Target, the plasmid stabilization system protein ParE from Bacteroidales: MKIKFLIAAEEHLEDIYNSIAGTNEHAAVRLYNDFLDEIDRLRDFPLMAAVEPVLINEPQIFRGLIVKHNYKVIYYIKGDTVYIAAIWDCRQDPKTNRKKIK

Starting binder, a nanobody numbered sequentially along its chain: EVQLQASGGGLVQAGGSLRLSCAASGSFSEIYYSAWYRQSPGKERELVAKSGRRGIIYADSVKGRFTISNDAAKNTVDLQMNSLKPEDTAVYYCNARFQSDGDPPDELDNVWGQGTQVTVSS

Predicted complex (target, then binder):
Amino acid sequence: MKIKFLIAAEEHLEDIYNSIAGTNEHAAVRLYNDFLDEIDRLRDFPLMAAVEPVLINEPQIFRGLIVKHNYKVIYYIKGDTVYIAAIWDCRQDPKTNRKKIK
Amino acid sequence: EVQLQASGGGLVQAGGSLRLSCAASGSFSEIYYSAWYRQSPGKERELVAKSGRRGIIYADSVKGRFTISNDAAKNTVDLQMNSLKPEDTAVYYCNARFQSDGDPPDELDNVWGQGTQVTVSS
């Protein structure tokens, strides 16, 4: 499978890094590494994450890959490509996270 | 299809310098994000340096010694490594996100290069 990033998802990753790096830069770098490692696994295991129940009524079939307990990589599959659509912080209000898909 | 080719690795004594280069080829308009990672035997791959739209990130262990840069004229992502230590010995991998020609403008290809070995002797 090919991996593509929507620009919004890249911006979400950078925002998460910056929010943590202000207090613990080492932890921010480690978390960034964990995101990329888990995302890379989707090349071989695109169906490894469950369908995201919060997005069940959306036109796309979104899946949520959990990273480090508190984060989800929101993605969908089209043809031979996995699209990384958003990164959610699961500690945030669900309404805020859903806005990241649009 | 976009491809990355990493080069510039080798053997160097502690305190020395190397410049790694990652050449991009294929049909693309812009590099949005570029990074260098490294992996030592028995360890997980770790970020060394990242250049993105919102700034540059360096691992703590390389700050002040390593510099990531892009050369748009050559379509390369370079890592200048100074004051090398034996602990910097690893296989170095480049990674980048491109906007490929013909793709929707909000989609970025995510591509990895092959590794290049850096060995720092004490």
């Amino acid at each position: 499978m090919k991996i593509k990033f929507l620009i919004a998802a890249e911006e979400h990753l950078e925002d998460i890094y910056n929010s943590i790096a202000g207090t613990n830069e080492h932890a921010a770098v480690r978390l960034y590494n964990d995101f990329l490692d888990e995302i890379d696994r989707l090349r071989d295991f695109p169906l490894m994450a469950a369908v995201e129940p919060v997005l069940i009524n959306e036109p796309q079939i979104f899946r949520g890959l959990i990273v480090k307990h508190n984060y989800k990589v929101i993605y969908y599959i089209k043809g031979d490509t996995v699209y990384i659509a958003a990164i959610w912080d699961c500690r945030q209000d669900p309404k805020t996270n859903r806005k990241k898909i649009k | 299809e976009v491809q990355l080719q990493a080069s510039g690795g080798g053997l160097v004594q502690a305190g020395g310098s190397l410049r790694l280069s990652c050449a991009a080829s294929g049909s693309f308009s812009e590099i949005y994000y570029s990074a260098w990672y490294r992996q030592s035997p028995g360890k997980e791959r770790e970020l060394v340096a990242k250049s993105g739209r919102r700034g540059i990130i360096y691992a703590d262990s390389v700050k002040g010694r390593f510099t990531i840069s892009n050369d748009a004229a050559k379509n390369t992502v370079d890592l200048q490594m100074n004051s090398l230590k034996p602990e910097d010995t690893a296989v170095y991998y480049c990674n980048a996100r491109f906007q490929s020609d013909g793709d929707p403008p909000d989609e970025l290809d995510n591509v990895w290069g092959q590794g290049t070995q850096v060995t720092v002797s004490s």

The site combines a strand, target K2 to L6, with a helical face bearing acidic residues (target E10, E11, E14, D15) and aromatic ones (target Y17, Y32). The binder's CDR3 pairs with the strand through backbone hydrogen bonds, while CDR1 and CDR2 face the helices. All structures and binding effects here are computed; none are measured. Each step mutates the parent, the best design so far, and residues belong to the binder unless marked as the target's.

Step 1. Do I57->G and N110->M confer improved recognition of the target?

Prediction: Yes, recognition improves greatly, and this becomes the parent. In CDR3, M110 keeps asparagine's backbone bond to target I3 and its packing on target I3 and F5, adding a backbone bond to target R43. In CDR2, G57 gives up packing on target Y17, which K50 takes over. Methionine plausibly suits its greasy neighbours, though either mutation could be responsible.

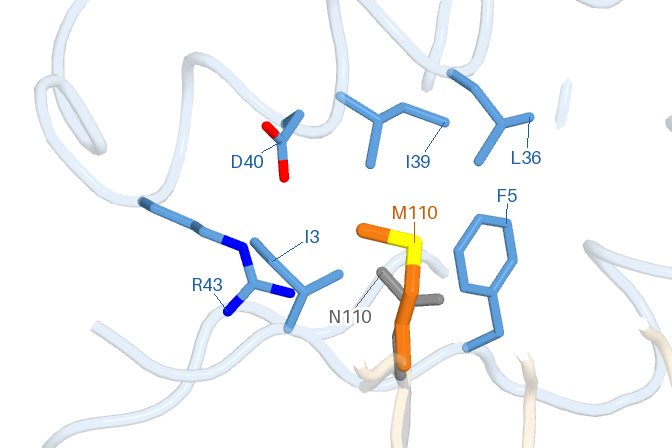
N110->M near target I3, F5 and R43, with the old side chain gray, the new one orange and target residues blue. The close-ups each come from a single predicted structure, whose polar contacts are dashed; only those that persist from model to model count as bonds in the text.

Step 2. Would you rate Y32->K with D109->E as positive, negative or null for affinity?

Prediction: Positive, most likely, and both are carried forward. In CDR1, K32 loses tyrosine's contact with target I7. In CDR3, E109 still lies against target K4 but forms no salt bridge, and E107 loses its own. These losses do not explain the gain.

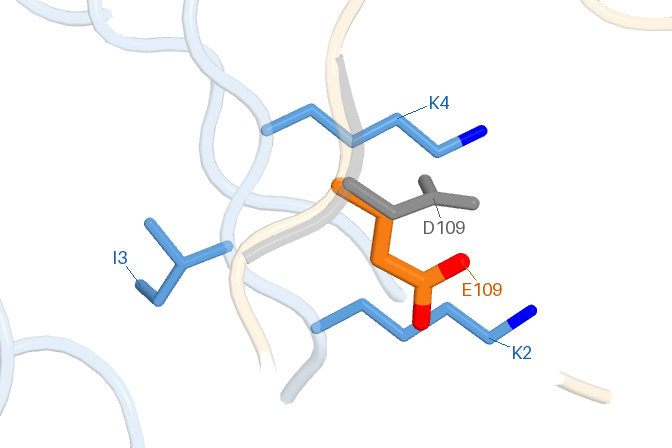
D109->E beside target K2, I3 and K4.

Step 3. Does the Y33->R, E109->Y variant bind more tightly than the parent?

Prediction: No; binding is much weaker. In CDR1, R33 replaces tyrosine's hydrogen bond to target E14 with a salt bridge, and Y109 extends its packing from target K4 to K2. Framework W112 loses contact with target D40. Pairing charges is apparently not enough.

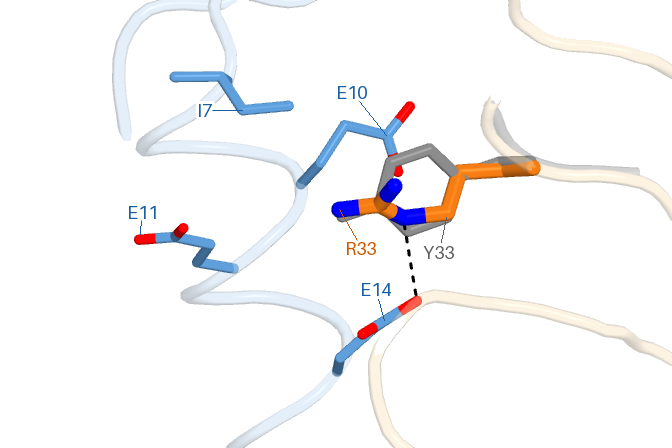
Y33->R near target E10, E11 and E14.

Step 4. Do K50->Q, R54->L and L108->R improve recognition?

Prediction: No, recognition worsens sharply. In CDR2, Q50 only grazes target Y17 and Y32, where lysine packed, and L54 loses the salt bridge to target D15. In CDR3, R108 gains one to target E10, but Y33 comes away from target E10 and E14. The lost packing may outweigh the new ion pair.

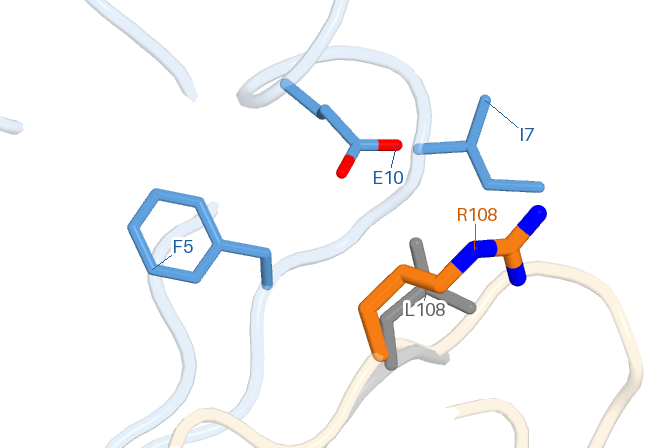
L108->R near target F5, I7 and E10.

Step 5. Are Y58->R, E107->D and L108->I together positive, negative or null for affinity?

Prediction: Strongly negative, most likely. Position 58 in CDR2 stays peripheral. D107 trades packing on target Y83 for a salt bridge to target K4, and I108 keeps the strand pairing while reaching target E10. Y33 and R53 lose hydrogen bonds to target E14, which may account for some of the cost.

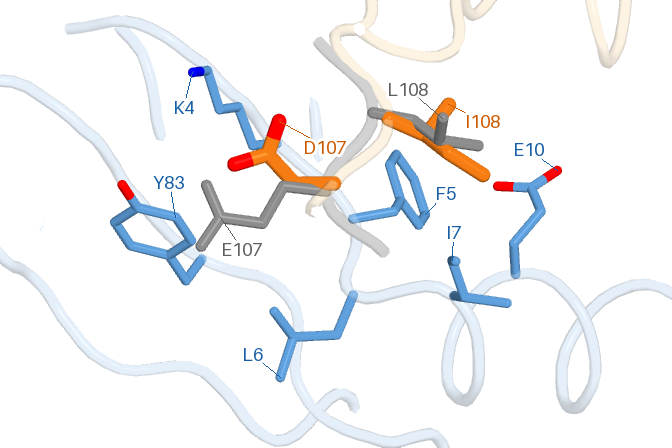
L108->I and E107->D near target K4, F5, I7 and Y83.

Step 6. Does the R53->F, L108->R variant bind more tightly than the parent?

Prediction: No; binding is weaker. In CDR2, F53 loses arginine's salt bridge to target E11 and backbone bond to target E14; a nonpolar ring is probably a poor partner for these acids. R108 keeps leucine's contacts, but Y33 shifts from target E10 and E14 to target Y32.

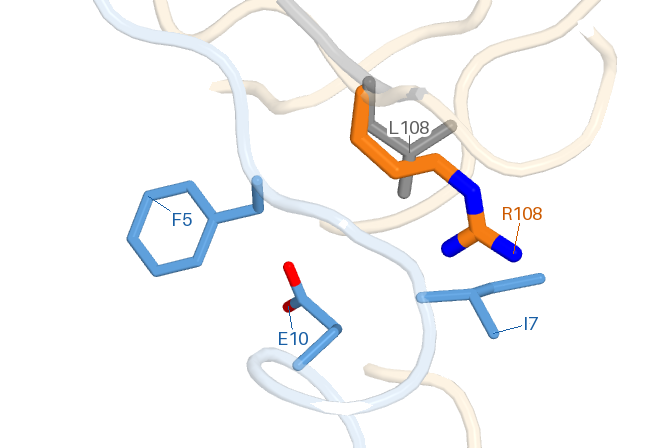
L108->R beside target F5, I7 and E10.

Step 7. Do R54->S, R97->T and L108->I confer improved recognition?

Prediction: No, recognition is far poorer. S54 hydrogen-bonds to target E14 but loses target E11 and D15, while I108 packs more widely. In CDR3, R97 packs on target F5, pairs with target E10 and hydrogen-bonds to target Y32 in the parent. Threonine does none of this, probably because it is too short.

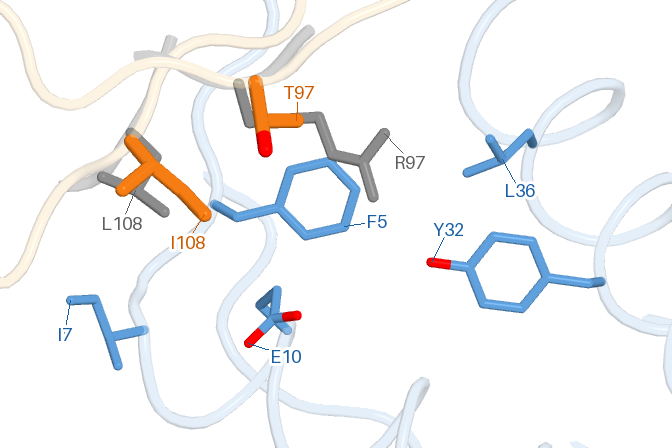
L108->I and R97->T near target F5, E10 and Y32.

Step 8. Would you rate Y58->F with D106->P as positive, negative or null for affinity?

Prediction: Negative, most likely. F58 grazes target Y17, E25 and V29 as tyrosine does, and P106 keeps the backbone bond to target I7. The contacts offer no explanation, although proline might constrain CDR3 unfavorably.

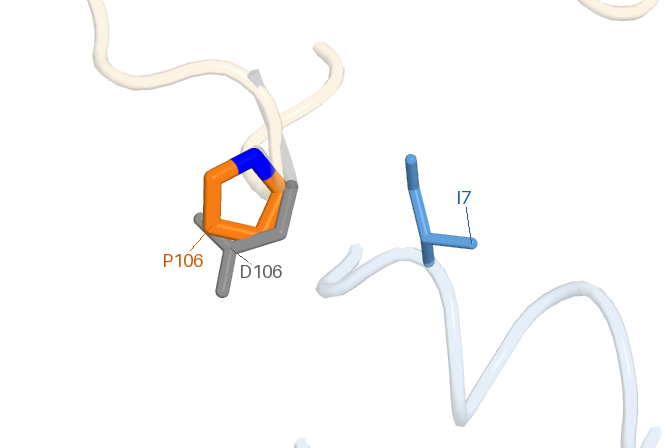
D106->P beside target I7.

Step 9. Does the R97->E, V111->T variant bind more tightly than the parent?

Prediction: No; binding is far weaker. E97 loses arginine's contacts and puts a negative charge next to target E10. Position 111 in CDR3 only brushes target R43 either way, so the charge reversal is the likelier cause.

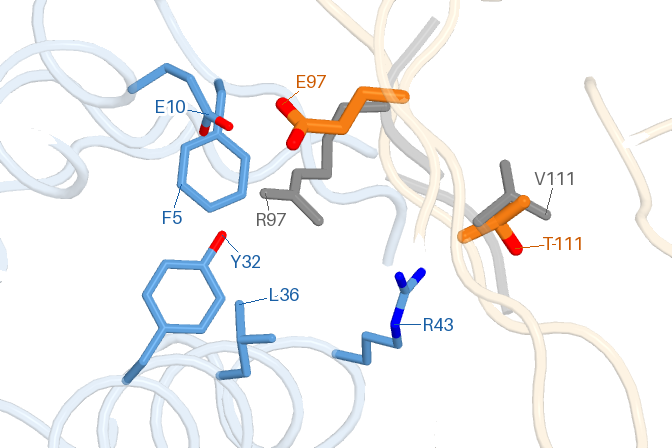
R97->E and V111->T near target F5, E10, Y32 and R43.

Step 10. Do K50->V, G52->N and M110->Y improve recognition?

Prediction: No, recognition worsens greatly. V50 still packs on target Y17 and Y32, and N52 in CDR2 settles against target E14. Y110 adds packing on target L36 and R43 and a hydrogen bond to target D40. Yet Y33 loses target E10 and E14, perhaps displaced by the added bulk at 52.

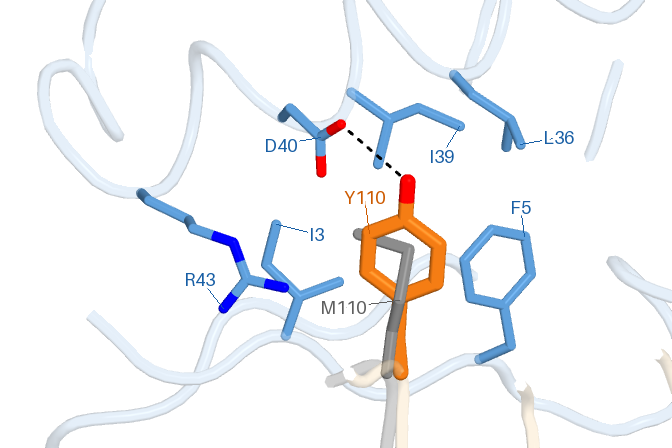
M110->Y among target I3, F5, L36, D40 and R43.

Step 11. Is F28->V with R54->T positive, negative or null for affinity?

Prediction: Null, most likely, so the parent stands. Position 28 in CDR1 makes no lasting target contact. T54 gives up the salt bridge to target D15 but keeps the backbone bond to target E14 and adds hydrogen bonds to target E14 and N18. A positive charge at 54 thus seems dispensable.

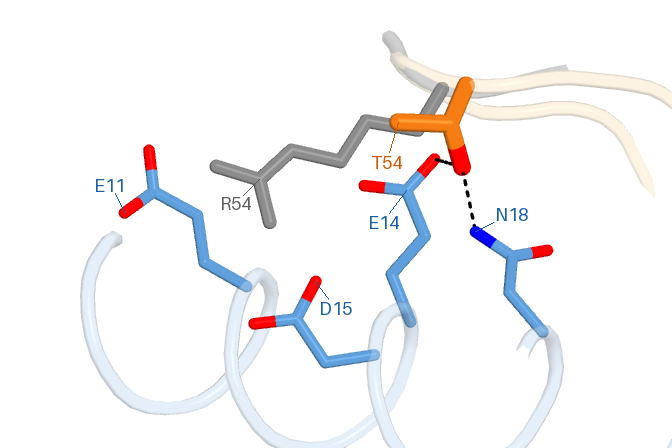
R54->T near target E11, E14, D15 and N18.

Step 12. Does the K50->I, L108->F variant bind more tightly than the parent?

Prediction: No; binding is weaker. I50 retains packing on target Y17 and Y32, and F108 retains leucine's contacts with target F5 and I7. The cost may be indirect: Y33 loses its hydrogen bond to target E14, and framework R45 its backbone bond to target N33.

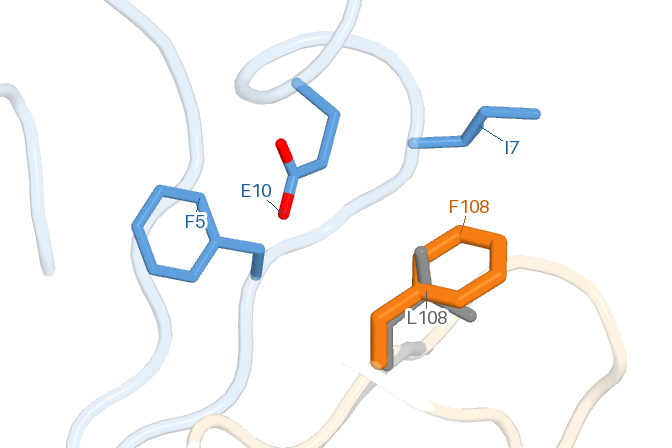
L108->F near target F5, I7 and E10.

Step 13. Do F28->V, S29->R and F98->A confer improved recognition?

Prediction: Yes, recognition improves, and this becomes the parent. None of these positions, two in CDR1 and one in CDR3, holds a steady target contact before or after. R97 gains packing on target L36 and E107 regains its salt bridge to target K4, so the loops may sit more favorably.

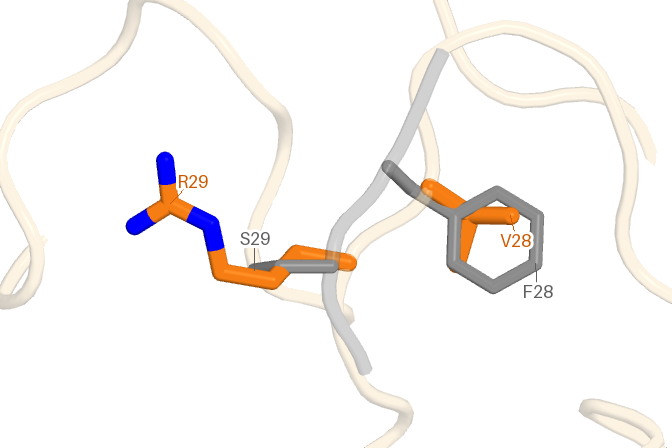
F28->V and S29->R, with no target residue close enough to draw.

Step 14. Are Y58->G, N95->G and L108->N together positive, negative or null for affinity?

Prediction: Strongly negative, most likely. The glycines remove only glancing contacts, with target V29 and L36, but may loosen the fold. Polar N108 keeps the backbone bond to target F5 while losing leucine's packing on target I7. Y33 and R54 also lose hydrogen bonds to target E14.

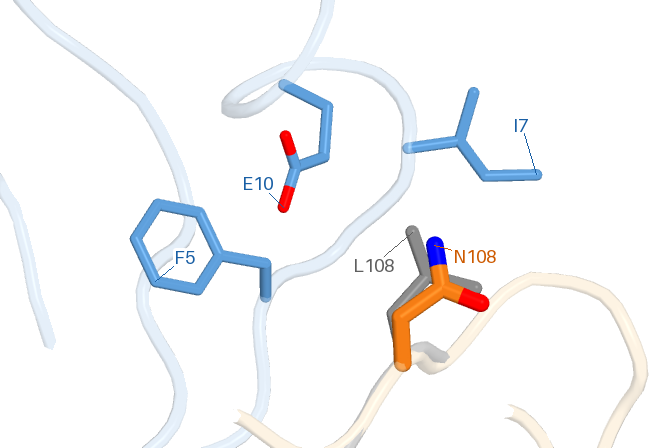
L108->N near target F5, I7 and E10.

Step 15. Does the P105->V, D106->K variant bind more tightly than the parent?

Prediction: No; binding is essentially unchanged, and the parent stays. In CDR3, position 105 still only skims target I7, and K106 keeps the backbone bond to it. The charge reversal is probably tolerated because this contact uses the main chain.

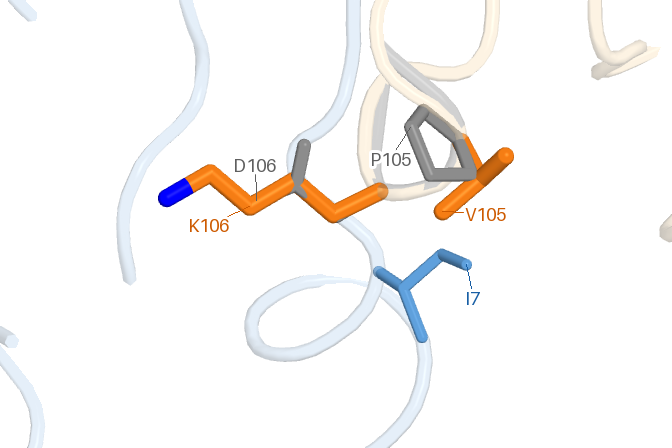
D106->K and P105->V beside target I7.

Step 16. Do R54->E, R97->G and P105->L improve recognition?

Prediction: No, recognition falls steeply. E54 exchanges salt bridges to target E11 and D15 for likely repulsion from target D15. G97 abandons target F5, E10, Y32 and L36, while L105 stays peripheral. Both arginine losses could contribute.

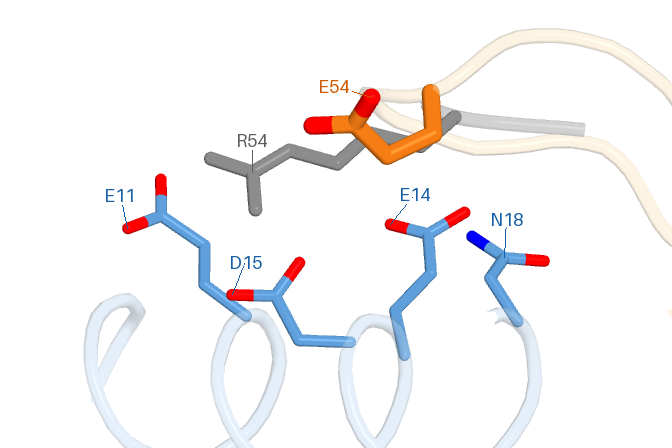
R54->E near target E11, E14, D15 and N18.

The best design is that of step 13, predicted to bind far better than the start. It carries F28->V, S29->R, Y32->K, I57->G, F98->A, D109->E and N110->M.

Final binder: EVQLQASGGGLVQAGGSLRLSCAASGSVREIKYSAWYRQSPGKERELVAKSGRRGIGYADSVKGRFTISNDAAKNTVDLQMNSLKPEDTAVYYCNARAQSDGDPPDELEMVWGQGTQVTVSS

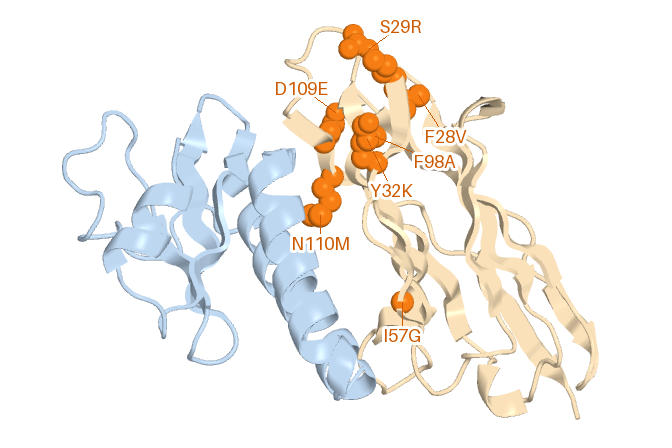
The final complex, with the target pale blue, the binder pale orange and side chains that differ from the start as orange spheres.

Because every step combines mutations, preferences at single positions are inferences. Along the strand, the predictions favor backbone pairing of 106, 108 and 110 with target I7, F5 and I3, with leucine at 108 and methionine at 110. Acidic D103 and E107 complement target K4.

On the helices, they favor arginine at 97, long enough to span target F5, E10, Y32 and L36, and lysine at 50, lying against target Y17 and Y32. Tyrosine at 33 hydrogen-bonds to target E14, a bond lost in most of the poorer variants. Arginine suits 53 and 54, although 54 also accepts threonine.

The predictions disfavor acids at 54 or 97, short side chains at 97, and added contacts that come at the expense of Y33. Replacing L108 or the peripheral Y58 accompanies a predicted loss every time it is tried.